# Nanobody mutations against an ABM domain-containing protein

Target, an ABM domain-containing protein: MSKGNVVLVVNCRIKPGKVEELMAALNANAEAARTTEPGCLQFDVLVDPEDPTRIMYYEVYRDQAAIEAHAQTAHHKTWYTVGPPMLDVRERSDFIRVAP

Starting nanobody, numbered sequentially: QVQLQESGGGLVQPGGSLRLSCAASGFTVRSAEMSWVRQAPGEGREWVSVIERGLDNSYYVDSVKGRFTIARDNVKNTLYLLMDSLKSDDTAVYYCAKEASRVGGEWINYWGQGTQVTVSS

The predicted pose of the binder on its target:
Amino acid sequence: MSKGNVVLVVNCRIKPGKVEELMAALNANAEAARTTEPGCLQFDVLVDPEDPTRIMYYEVYRDQAAIEAHAQTAHHKTWYTVGPPMLDVRERSDFIRVAP
Amino acid sequence: QVQLQESGGGLVQPGGSLRLSCAASGFTVRSAEMSWVRQAPGEGREWVSVIERGLDNSYYVDSVKGRFTIARDNVKNTLYLLMDSLKSDDTAVYYCAKEASRVGGEWINYWGQGTQVTVSS
């Protein structure tokens, strides 16, 4: 069930003045992933309540094949053309979910 | 101990080609999101290209699409930017960048020293 699912944790710092634009693009990608990709089990966008430039997004995929499918979607490719230019920091960590 | 060293810049005529290299140490280039960023005189840094961690998808700013190619050589642990059909607007210092890593409780991006590309007519 949840064991063996792949989890991506992405920490970001958004460039000053880019918060609204970045969040709109990220939320669009997250919504498209949640609603159109059967292999995307979860895609949460989180913000530090004390610093709107500090965010994290949390993605859960069924398996590695689901991540590869996500990477081929138009919404993922669109995200990668607009997101990186608006970030000062981006760091991705990959995990295997062992619980719930 | 992450270190990035760019090379391969120089003076070239419009329409010419260059290959920039970024020798990396302290991490494996295949396992990181890697970028090229450039800074023209009097301007801020402009993102040029990124190669996605793990899946080898690559992305480019519109002004270089079709002319530049980002690539990795995993044997040499080196990132490349292959630049064709160079224009005067491509004149800049080019930096290789690695996605952030945690150092001393902070997330830090890594940058090289840069290599100058000058396209003169």

All structures and binding outcomes here are computed predictions, not measurements.

## Y59W + E99Q

Problem: Does Y59W + E99Q reduce the binder's predicted affinity?

Solution: Yes, sharply. In the starting binder, Y59 rests against target K77 and Y80, while E99 forms a salt bridge with target R90. The candidate cannot be placed reliably. Glutamine's lack of charge or tryptophan's bulk could be responsible. The start remains the running best.

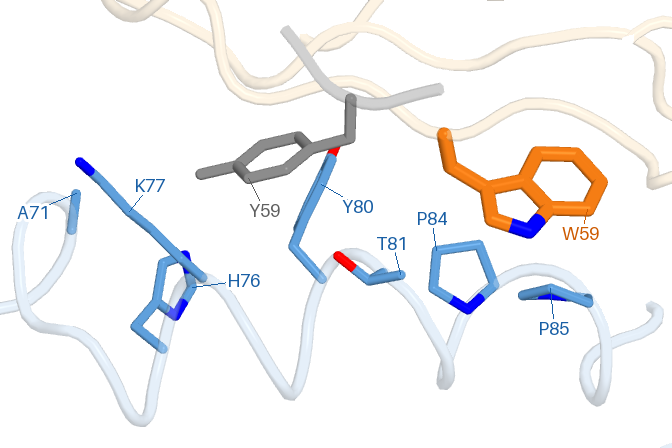
Y59W near target K77 and Y80, with the old side chain gray, the new orange and target residues blue. Throughout, dashed lines are the polar contacts of just the one model drawn; the text follows the consensus of the predictions, so the two can differ.

## R53Y + W107Y

Problem: What does R53Y + W107Y do to the complex's predicted strength?

Solution: It weakens it. Beforehand, binder R53 hydrogen-bonds to the backbone of target R92, and binder W107 covers target N11, V89 and E91. The tyrosines may not reproduce these contacts, but their placement is uncertain.

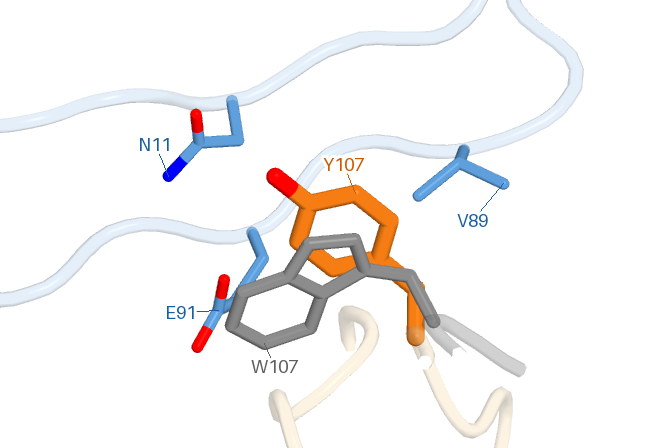
W107Y beside target N11, V89 and E91.

## L55F + R102L

Problem: Is L55F + R102L tolerated without loss of predicted affinity?

Solution: Yes, and it even improves. In the binder's CDR2, L55 only grazes target E68 and A71, whereas F55 packs against both and I67. Binder position 102 makes no lasting contact either way. The larger ring's fit against this helix is the likelier cause, though neither mutation is tested alone. This becomes the running best.

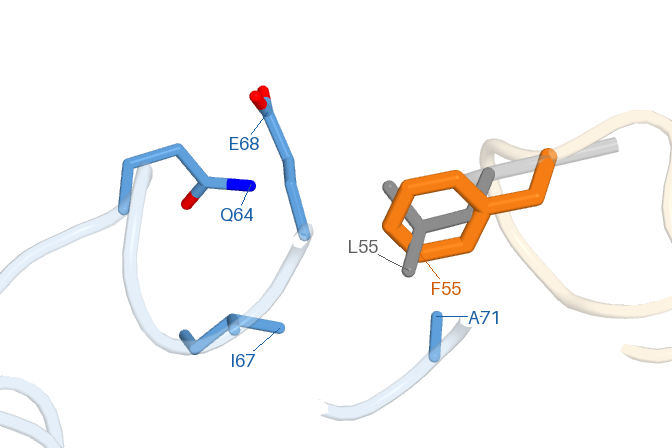
L55F beside target I67, E68 and A71.

## F55M + Y59T

Problem: Does F55M + Y59T reduce modelled affinity?

Solution: Yes, greatly. Of the ring's three target partners, binder M55 keeps only A71. Binder T59 leaves target K77, touches Y80, T81 and P85, and hydrogen-bonds to T81's backbone. The binder shifts and its E99 loses the salt bridge to target R90, so the losses apparently outweigh the new contacts.

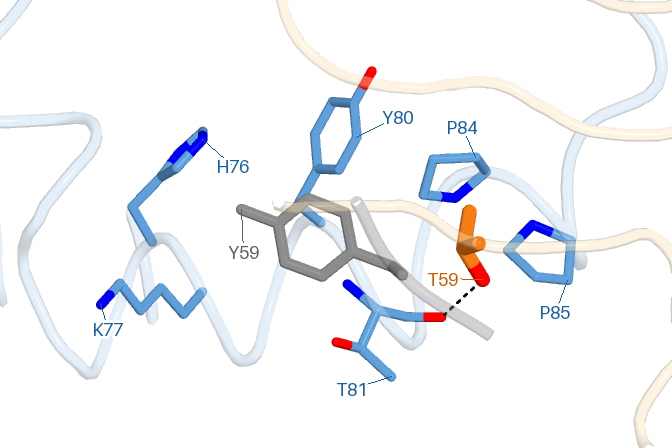
Y59T among target K77, Y80, T81 and P85.

## E99W + N109Y

Problem: What does E99W + N109Y do to computed binding strength?

Solution: It weakens it severely. The mutations remove the binder's charge at 99, which pairs with target R90, and its amide at 109, which hydrogen-bonds to target D88's backbone. No dependable pose emerges, and bulky aromatics may suit these polar partners poorly.

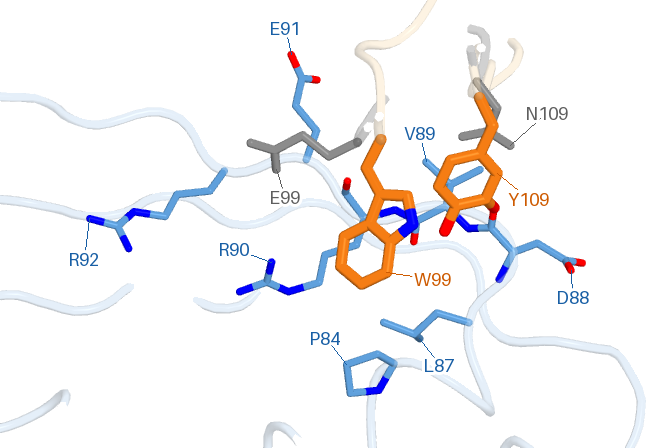
E99W + N109Y near target D88, V89 and R90.

## V50F + E52F

Problem: Is V50F + E52F tolerated without loss of expected affinity?

Solution: No, much is lost. Binder F50 touches target Y80 as valine does. Binder F52 meets target A71 and H76 but cannot make glutamate's hydrogen bond to H76. Binder E33 also loses its hydrogen bond and packing with target Y80, suggesting that the rings crowd a polar network.

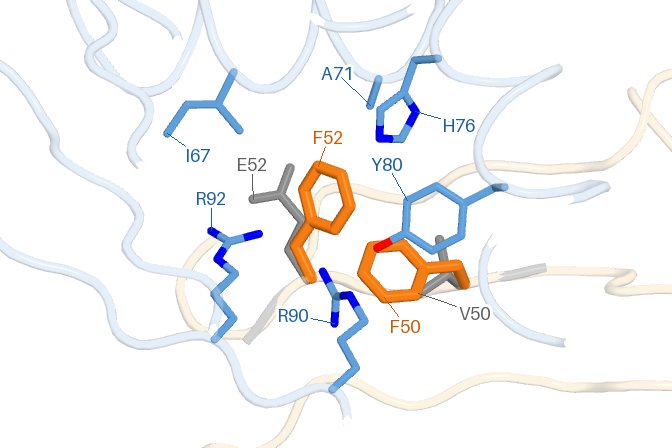
V50F + E52F near target H76 and Y80, with the old binder overlaid on the new pose.

## W107Q + N109R

Problem: Does W107Q + N109R reduce predicted affinity?

Solution: Yes, markedly. Binder W107 offers a broad ring to target N11, V89 and E91, while binder N109 bonds to target D88's backbone. Glutamine may supply too little nonpolar surface and arginine too much length, although the new geometry is unresolved.

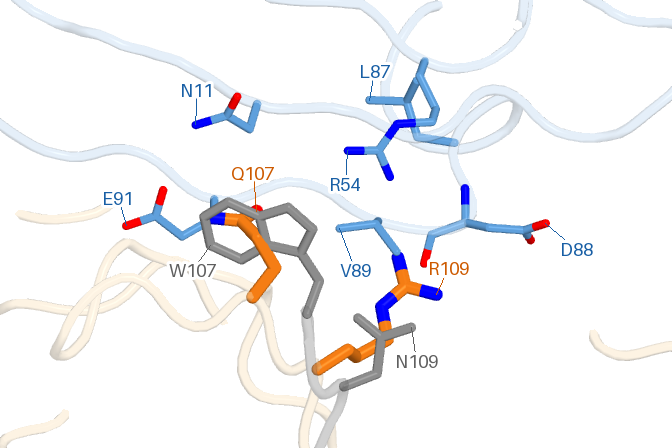
W107Q + N109R overlaid on the earlier pose, near target N11, D88, V89 and E91.

## R53S + F55S

Problem: What does R53S + F55S do to the modelled complex's strength?

Solution: It weakens it greatly. In the running best, R53 bonds to target R92's backbone and forms a salt bridge with target D94, while F55 lies against the helix. Serines are probably too short for either job, and no reliable arrangement is found.

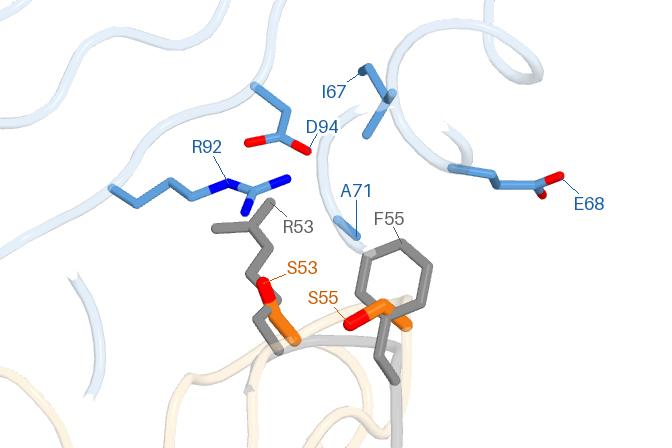
R53S + F55S near target I67, E68, A71, R92 and D94.

## F55L + A100Y

Problem: Is F55L + A100Y tolerated without loss of computed affinity?

Solution: No, it falls steeply. Binder L55 again only brushes the helix. Binder A100 shares a backbone hydrogen bond with target R90, whereas Y100 engages target D88 and V89. Binder E99 loses its salt bridge and N109 its bond to target D88, so tyrosine may displace its neighbours.

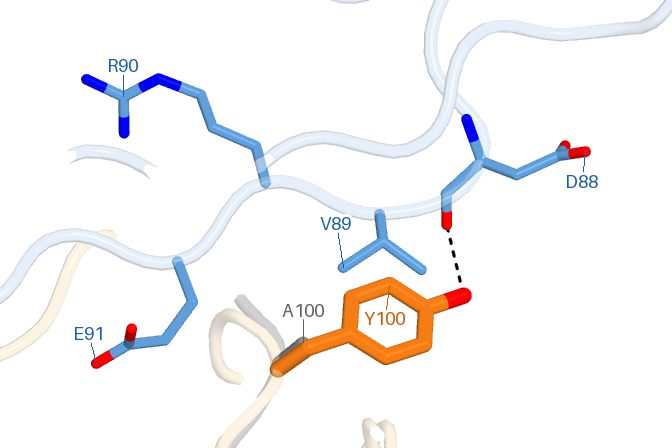
A100Y beside target D88, V89, R90 and E91.

## Y59H + N109D

Problem: Does Y59H + N109D reduce expected affinity?

Solution: Yes, substantially. Histidine offers target K77 and Y80 a smaller ring, and aspartate puts a negative charge where asparagine bonds to the backbone of acidic target D88. Without a trustworthy pose, both explanations are tentative.

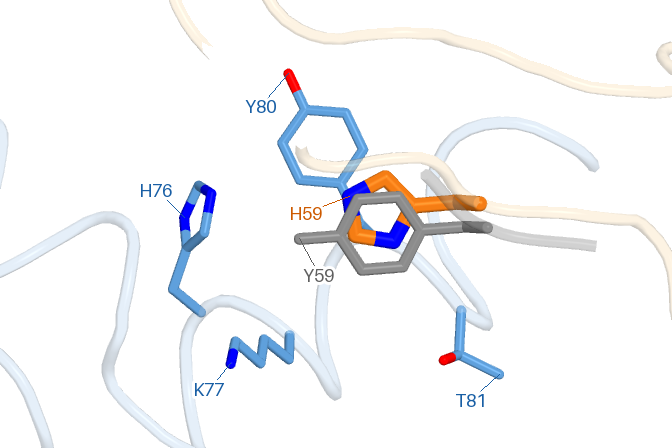
Y59H beside target K77 and Y80.

## Y59F + S101K

Problem: What does Y59F + S101K do to predicted binding strength?

Solution: It weakens it. Lacking the hydroxyl, binder F59 touches target P85 instead of K77 and Y80. Binder position 101 only skims target E91 before and after, but binder E99 loses its salt bridge to target R90. Either mutation could be unsettling the interface.

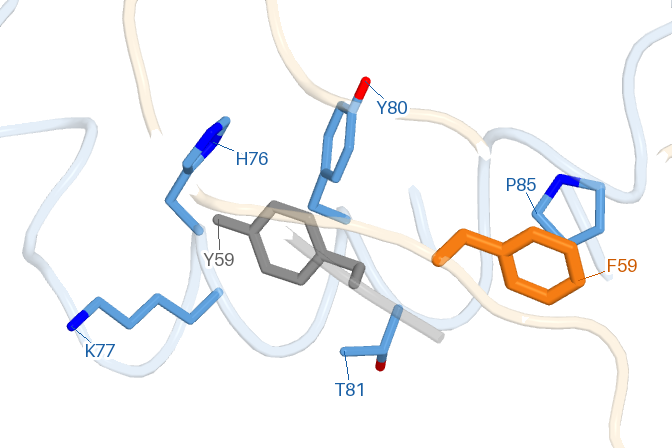
Y59F near target K77, Y80 and P85.

## E33D + W107F

Problem: Is E33D + W107F tolerated without loss of modelled affinity?

Solution: Yes, and it rises. Binder D33 keeps the hydrogen bond to target Y80 and the salt bridge to R90, though it no longer packs against R90. Binder F107 retains tryptophan's partners, and binder A100 gains contact with target E91. These small differences do not clearly explain the gain. Both mutations enter the running best.

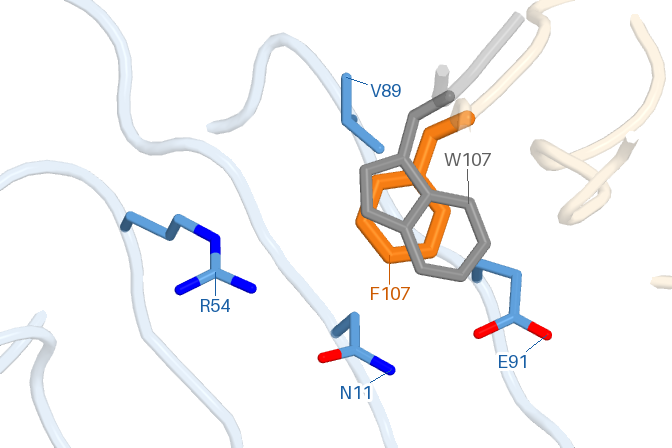
W107F beside target N11, V89 and E91.

## F55G + I108Y

Problem: Does F55G + I108Y reduce computed affinity?

Solution: Yes, drastically. Glycine removes the ring lying on target I67, E68 and A71 and may loosen CDR2. Binder I108 has no persistent target contact, but tyrosine there could still disturb CDR3. How this candidate would sit is unclear.

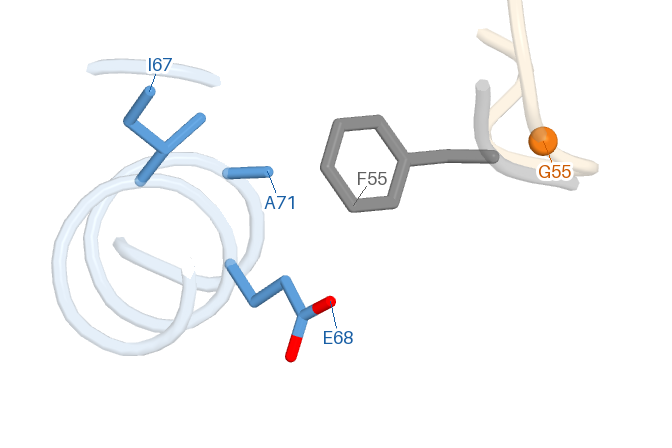
F55G beside target I67, E68 and A71.

## D33E + G104R

Problem: What does D33E + G104R do to the complex's predicted strength?

Solution: It strengthens it. The longer binder E33 keeps both polar interactions and regains packing against target R90, while binder A100 loses its contact with target E91. Binder position 104 has no stable partner before or after, so the contacts leave the cause open. This becomes the running best.

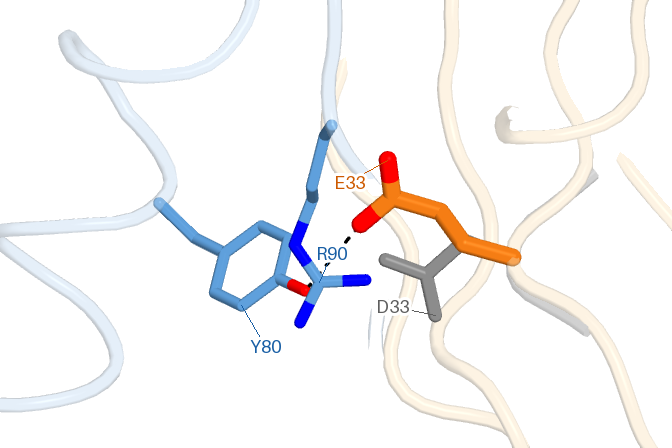
D33E beside target Y80 and R90.

## E33L + R53H

Problem: Is E33L + R53H tolerated without loss of expected affinity?

Solution: No, it drops heavily. Leucine cannot make binder E33's hydrogen bond to target Y80 or salt bridge to R90. Histidine, shorter than arginine and mostly neutral, probably cannot bridge to target D94. The candidate has no convincing pose.

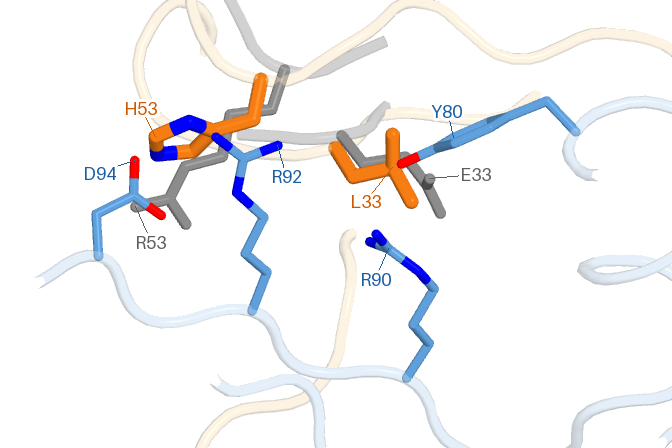
E33L + R53H near target Y80, R90, R92 and D94.

## F55Y + L102F

Problem: Does F55Y + L102F reduce predicted affinity?

Solution: Yes, it does. Binder Y55 keeps target E68 and A71 but loses I67, perhaps because its hydroxyl suits that nonpolar side chain poorly. Binder F102 packs against target E91, which leucine hardly reaches, yet the pair is not kept.

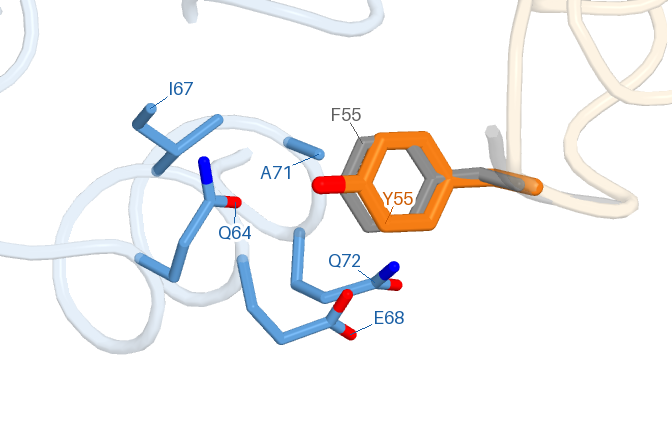
F55Y beside target I67, E68 and A71.

## What the predictions favor

The overall best design carries L55F + R102L + G104R + W107F and is predicted to bind far better than the start.

Final sequence: QVQLQESGGGLVQPGGSLRLSCAASGFTVRSAEMSWVRQAPGEGREWVSVIERGFDNSYYVDSVKGRFTIARDNVKNTLYLLMDSLKSDDTAVYYCAKEASLVRGEFINYWGQGTQVTVSS

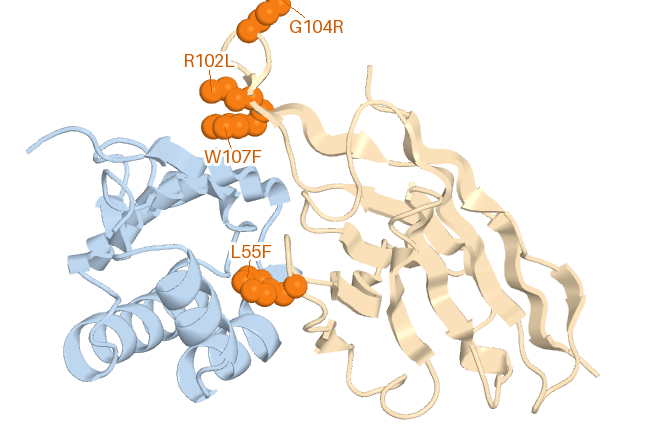
The final complex, with the target pale blue, the binder pale orange and side chains differing from the start as orange spheres.

Along the target's helices, the predictions favor binder phenylalanine at 55 against I67, E68 and A71, tyrosine at 59 against K77 and Y80, and glutamate at 52 bonded to H76. Binder W47, V50 and N57 add supporting contacts.

Along its strands, they favor binder acids at 33 and 99 around target R90, arginine at 53 reaching R92 and D94, and a nonpolar aromatic at 107 over N11, V89 and E91. The binder's small A100 and neutral N109 hydrogen-bond to the target backbone.

They disfavor removing those charges, replacing F55 or Y59, and crowding binder positions 50, 52, 100 or 109. Because every candidate pairs two mutations, these single-position preferences remain inferences.